Designing an antibody against 4a-hydroxytetrahydrobiopterin dehydratase

The target is 4a-hydroxytetrahydrobiopterin dehydratase from a Gammaproteobacteria bacterium: MTALADRDIEPLSKASKSPSTEEIKELLNEIPSWKVNYSIDGKYYYLERKFKCSAYPAVISFHNQVAELAETVQHHPEMITEYHYLTVKWWSHSVGGLHVNDFIMAAKCDQIHNTV

The starting antibody Fv, its heavy (HC) and light (LC) chains each numbered sequentially: VH: QVQLVQSGAEVKKPGASVKVSCKASGYPIEKRAISWVRQAPGQGIEWMGWILDFFDLSNYAQKVQGRVTMTTDRSTSTAYMDLRSLRSDDTAVYYCARSNVSVTAEGASPVGIEVWGQGTTVTVSS VL: DVVMTQSPLSLPVTLGQPASISCRSSQSVEDDVGDTYLNWFQQRPGQSPRRLIYKVSNRYSGVPDRFSGSGSGTDFTLKISRVEAEDVGFYYCMQNLTKPLTFGGGTKVEIK

Every structure here is a model, so each effect on binding is a prediction rather than a measurement.

Mutant 1. With the starting design as the incumbent, what does HC Phe54Ile + LC Asp35His do? Prediction: The modelled interaction gets weaker. In CDR-H2, Phe54 spans target Thr21 and Tyr45, whereas isoleucine reaches only Tyr45. In CDR-L1, histidine stays against target Lys50 but loses the aspartate's salt bridge. Either loss could be responsible.

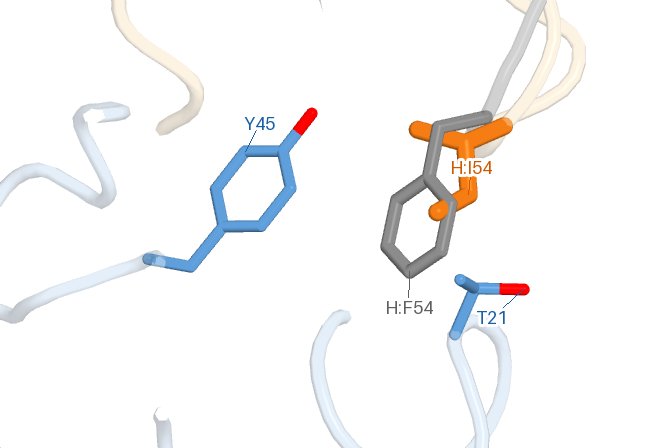
HC Phe54Ile beside target Thr21 and Tyr45, with the old side chain gray, the new one orange and target residues blue. Dashes in these pictures mark polar contacts in a single prediction; a bond that most other predictions lack is treated as absent in the text.

Mutant 2. How does HC Ser102Arg + HC Thr104Asn fare in CDR-H3? Prediction: It comes out far behind. Ser102 lies against target Lys35 and hydrogen-bonds to Asn37 on the same strand. Arginine gives up that bond and brings a positive charge close to the lysine, a likely source of repulsion. Asn104 touches target Lys35 just as threonine does.

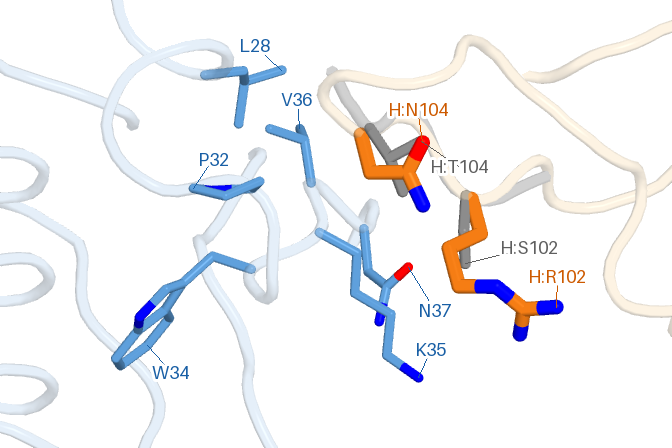
HC Ser102Arg + HC Thr104Asn near target Lys35, Val36 and Asn37.

Mutant 3. What follows from HC Phe54Gly + HC Thr104Phe + HC Ala105Gly + LC Asp35Val? Prediction: The modelled interface deteriorates sharply. Gly54 trades the ring's packing for a backbone hydrogen bond to target Thr21. Phe104 still meets target Lys35, but Gly105 lacks the methyl group that rests on target Leu28 and Pro32. Valine cannot form the salt bridge to target Lys50, and HC Arg32 loses its bond to the target backbone. These losses plausibly add up.

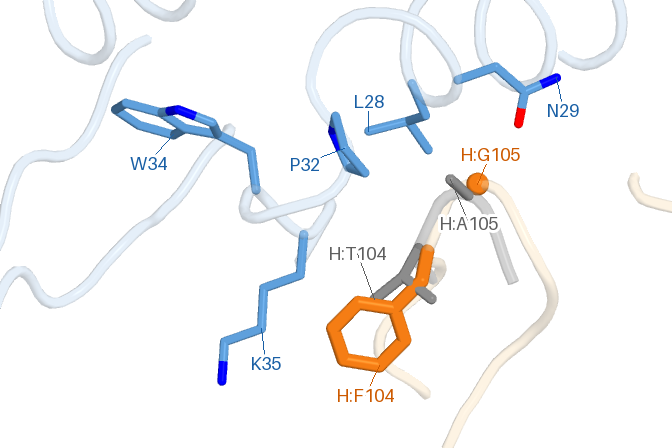
HC Thr104Phe + HC Ala105Gly near target Leu28, Pro32 and Lys35.

Mutant 4. Where does HC Tyr27Ser + HC Phe55Met + HC Ser102Ile + LC Val33Ala land? Prediction: Behind the incumbent. Phe55 nestles between the target's helix (Thr21, Ile24, Lys25) and strands (Val36, Tyr45), and methionine keeps only Thr21 and Ile24. Ser27 leaves target Ile40, Ile102 cannot hydrogen-bond to target Asn37, and Ala33 loses a backbone bond to target Tyr85. No one swap can be blamed.

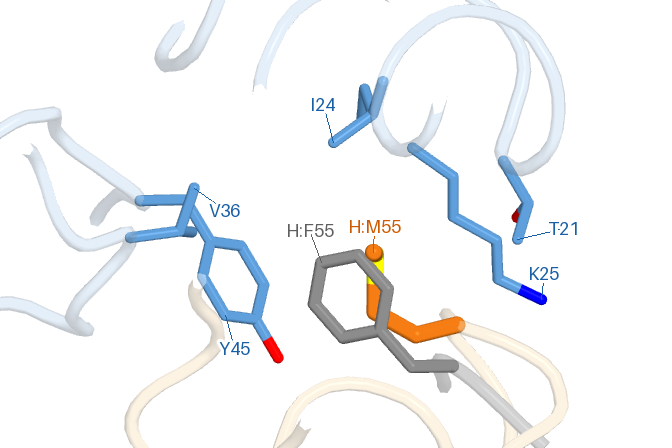
HC Phe55Met among target Thr21, Ile24, Lys25, Val36 and Tyr45.

Mutant 5. What about HC Phe54Tyr + LC Gly34Asp? Prediction: Predicted binding is improved, and this mutant becomes the incumbent. Tyrosine preserves the ring's contacts with target Thr21 and Tyr45. Gly34 only grazes target Tyr85, whereas aspartate hydrogen-bonds to it and forms a salt bridge with target Lys52. LC Val33 shifts its backbone bond from target Tyr85 to Lys50. Placing a second acid beside these lysines is the likelier benefit, though the swaps are not tested separately.

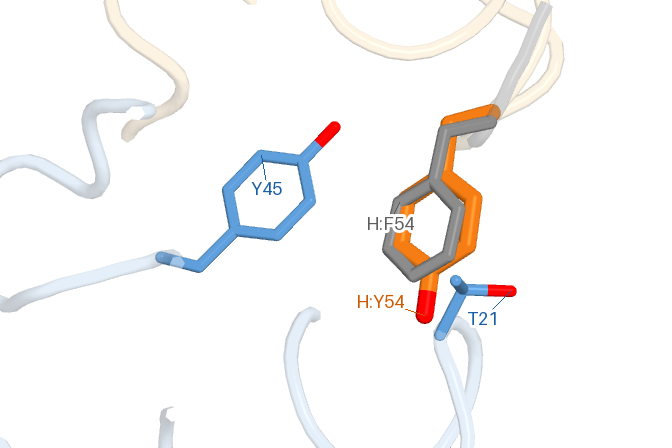
HC Phe54Tyr beside target Thr21 and Tyr45.

Mutant 6. How does HC Tyr54Thr + LC Asp34Val compare with the new incumbent? Prediction: Predicted binding is reduced. Threonine retains target Tyr45 but not Thr21. Valine sits against target Lys50 and Tyr85, without the salt bridge to Lys52 or the hydrogen bond to Tyr85. HC Lys31 also loses its backbone bond to target Tyr45.

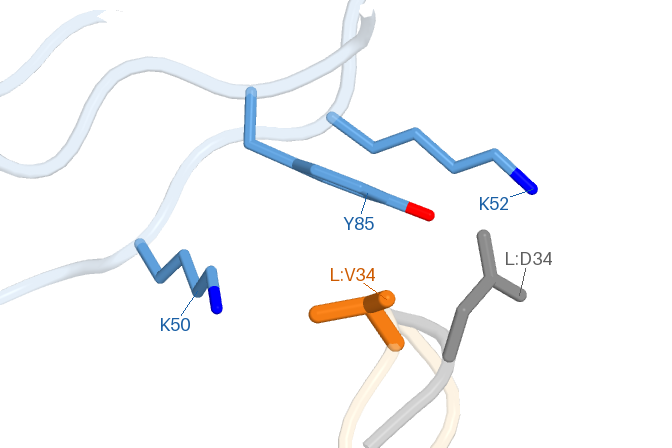
LC Asp34Val near target Lys50, Lys52 and Tyr85.

Mutant 7. What happens with HC Arg32Val + HC Tyr54Ser + HC Arg98Asn + LC Asp34Gly? Prediction: Predicted binding is essentially unchanged, so the incumbent stays. In CDR-H1, Val32 gives up a hydrogen bond to the backbone of target Tyr38 but nestles against Tyr38 and Ile40. Ser54 bonds through its backbone to target Thr21, Asn98 only brushes target Ile40, and Gly34 forfeits the salt bridge. The contacts do not explain the tie, although removing two arginines near a lysine-rich surface might offset the losses.

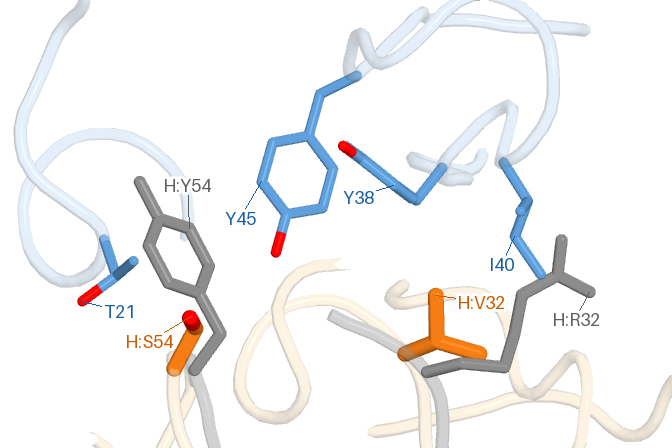
HC Arg32Val + HC Tyr54Ser with target Thr21, Tyr38, Ile40 and Tyr45.

Mutant 8. What is the effect of HC Lys31Leu + HC Asp56Gly? Prediction: The modelled interaction is about as strong as before, and neither swap is kept. Leucine preserves the contact with target Tyr38 and the backbone bond to Tyr45, but no longer lies against Tyr45 as lysine does. HC position 56 has no lasting target contact with either residue.

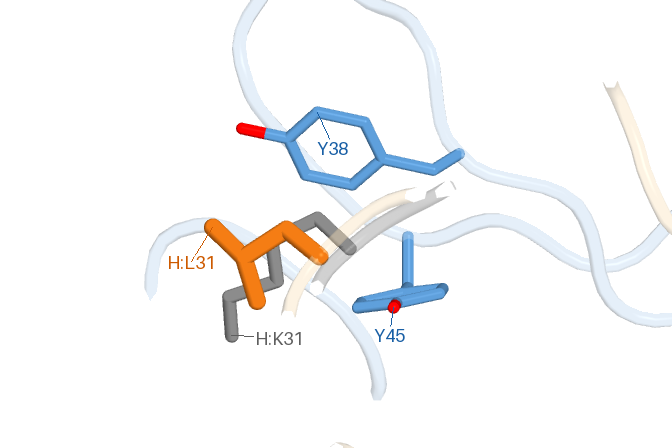
HC Lys31Leu beside target Tyr38 and Tyr45.

Mutant 9. And HC Tyr27Gly + HC Tyr54Leu? Prediction: It comes out level with the incumbent, which stays. Gly27 lets go of target Ile40, as does HC Arg32, and Leu54 meets target Tyr45 but not Thr21. This suggests that the Ile40 contacts matter little and that HC position 54 can do without a ring.

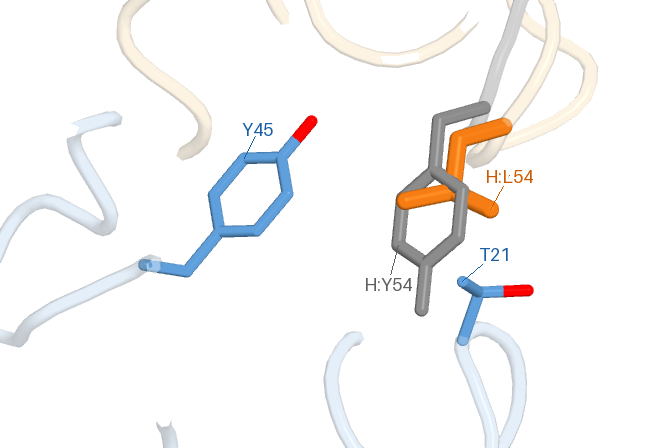
HC Tyr54Leu beside target Thr21 and Tyr45.

Mutant 10. What comes of HC Phe55Tyr + HC Ser102Gln + LC Val33Asp + LC Asp34Phe? Prediction: The modelled interaction gets much weaker. Tyr55 gains a backbone bond to target Thr21 but loses Lys25 and Val36, perhaps because its hydroxyl fits poorly in a greasy pocket. Gln102 still hydrogen-bonds to target Asn37. Asp33 leaves target Lys50 for Tyr85, and Phe34 scarcely reaches target Lys52 or Tyr85. Moving the acid along by one residue does not recreate its salt bridge.

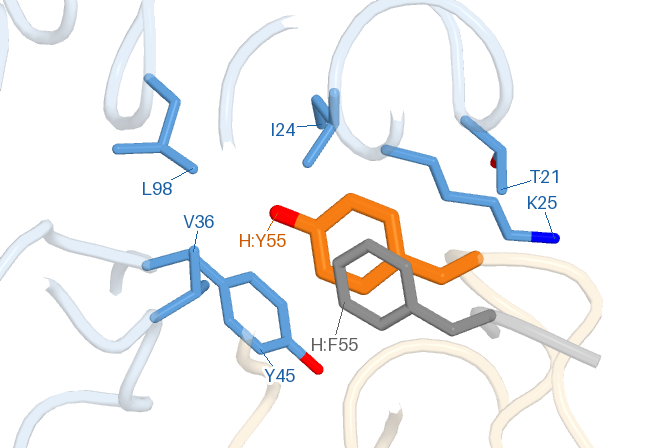
HC Phe55Tyr among target Thr21, Ile24, Lys25, Val36 and Tyr45.

Mutant 11. How does HC Phe55Asn + HC Ala105Leu + LC Asp32Glu + LC Val33Tyr perform? Prediction: It falls far behind. Small, polar Asn55 replaces all of the ring's packing with a hydrogen bond to target Thr21, and HC Lys31 detaches from target Tyr38 and Tyr45. Leu105 adds contact with target Asn29, Glu32 stays peripheral, and Tyr33 touches target Lys50 and Tyr85 without valine's backbone bond. The vacated pocket is the leading suspect.

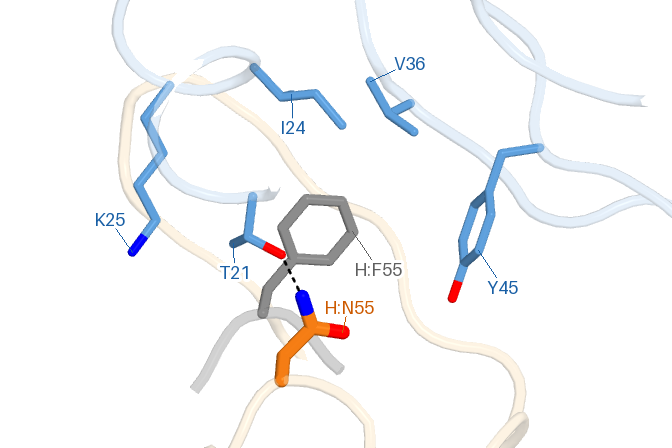
HC Phe55Asn among target Thr21, Ile24, Lys25, Val36 and Tyr45.

Mutant 12. What does HC Tyr54Met + HC Phe55Leu + HC Val103Ser + LC Val33Ser bring? Prediction: Predicted binding is greatly reduced. Met54 keeps only target Tyr45, Leu55 merely skims target Thr21 and Tyr45, and HC Lys31 again detaches. Ser103 retains the backbone pairing with target Val36, and Ser33 still bonds to target Lys50. The damage therefore seems centred on CDR-H2, where hydrophobicity alone may not replace a flat ring at position 55.

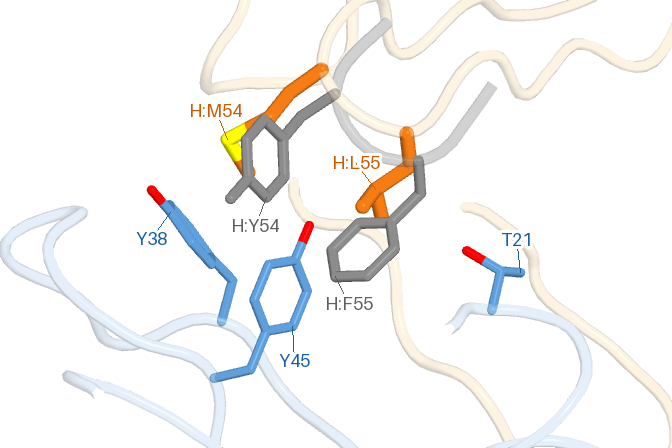
HC Phe55Leu + HC Tyr54Met near target Thr21, Tyr38 and Tyr45, with the old binder laid onto the new pose.

Mutant 13. What results from HC Arg32Tyr + HC Leu52Tyr + HC Asn100Gln + HC Ile113Met? Prediction: The modelled interface improves, making this the incumbent. Tyr32 rests against target Tyr38, replacing arginine's backbone bond there and its contact with Ile40. Tyr52 hydrogen-bonds to target Tyr45, which leucine does not reach. Gln100 lightly touches target Tyr38 to Ile40, and Met113 stays clear of the target. Elsewhere, LC Tyr37 gains a hydrogen bond to target Lys35, while HC Lys31 loses its backbone bond to target Tyr45. The new tyrosines plausibly help, but the credit belongs to the set.

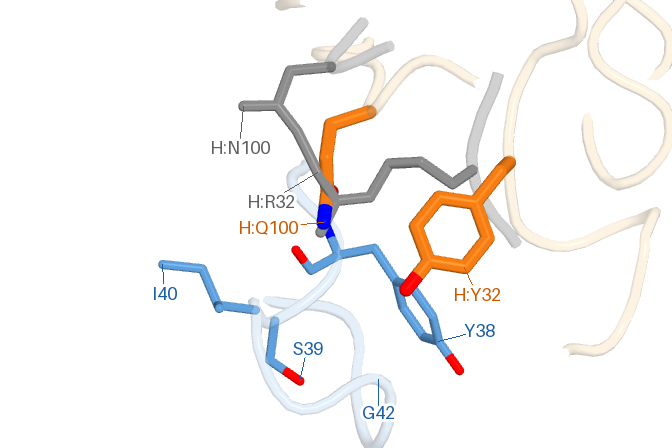
HC Arg32Tyr + HC Asn100Gln near target Tyr38, Ser39 and Ile40.

Mutant 14. On this background, what does HC Lys31Leu + HC Gly107Thr do? Prediction: It comes out behind. Leu31 keeps target Tyr38, but both it and HC Phe55 lose touch with target Tyr45. Thr107, like glycine, makes no lasting target contact. Since Lys31Leu is tolerated in mutant 8, the cost may reflect the changed surroundings or threonine restricting CDR-H3.

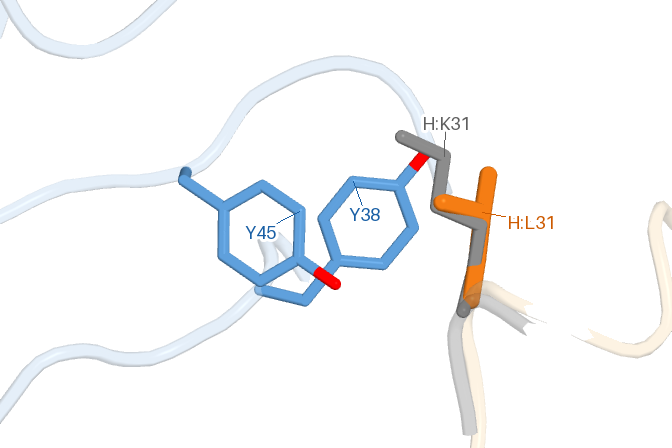
HC Lys31Leu next to target Tyr38 and Tyr45.

The best design overall is mutant 13, which carries HC Arg32Tyr + HC Leu52Tyr + HC Phe54Tyr + HC Asn100Gln + HC Ile113Met + LC Gly34Asp. It comes out ahead of the start in the prediction, with a confidently modelled interface.

Its sequences are: VH: QVQLVQSGAEVKKPGASVKVSCKASGYPIEKYAISWVRQAPGQGIEWMGWIYDYFDLSNYAQKVQGRVTMTTDRSTSTAYMDLRSLRSDDTAVYYCARSQVSVTAEGASPVGMEVWGQGTTVTVSS VL: DVVMTQSPLSLPVTLGQPASISCRSSQSVEDDVDDTYLNWFQQRPGQSPRRLIYKVSNRYSGVPDRFSGSGSGTDFTLKISRVEAEDVGFYYCMQNLTKPLTFGGGTKVEIK

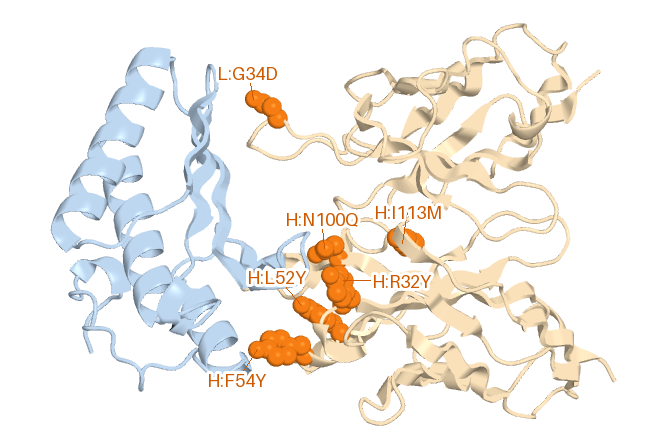
The final complex, with the target pale blue, the binder pale orange and side chains that differ from the start as orange spheres.

What does this target want from a binder? The predictions favor phenylalanine at HC position 55, filling the pocket between the target's helix and strands. Every mutant that replaces it falls behind, though each carries other swaps too. Around target Tyr38 and Tyr45, they favor tyrosines at HC positions 32, 52 and 54 alongside Lys31, with position 54 fairly forgiving.

In CDR-H3, they favor small, polar Ser102 beside target Asn37, the backbone of Val103 paired with target Val36, and Ala105 against target Leu28 and Pro32. In CDR-L1, they favor Val33 followed by Asp34 and Asp35, whose acids pair with target Lys52 and Lys50 respectively, although the loss of Asp34 can apparently be offset. The changes to avoid, by these models, are placing a positive charge next to target Lys35, removing the acid that faces target Lys50, and shrinking HC Phe55 or making it more polar.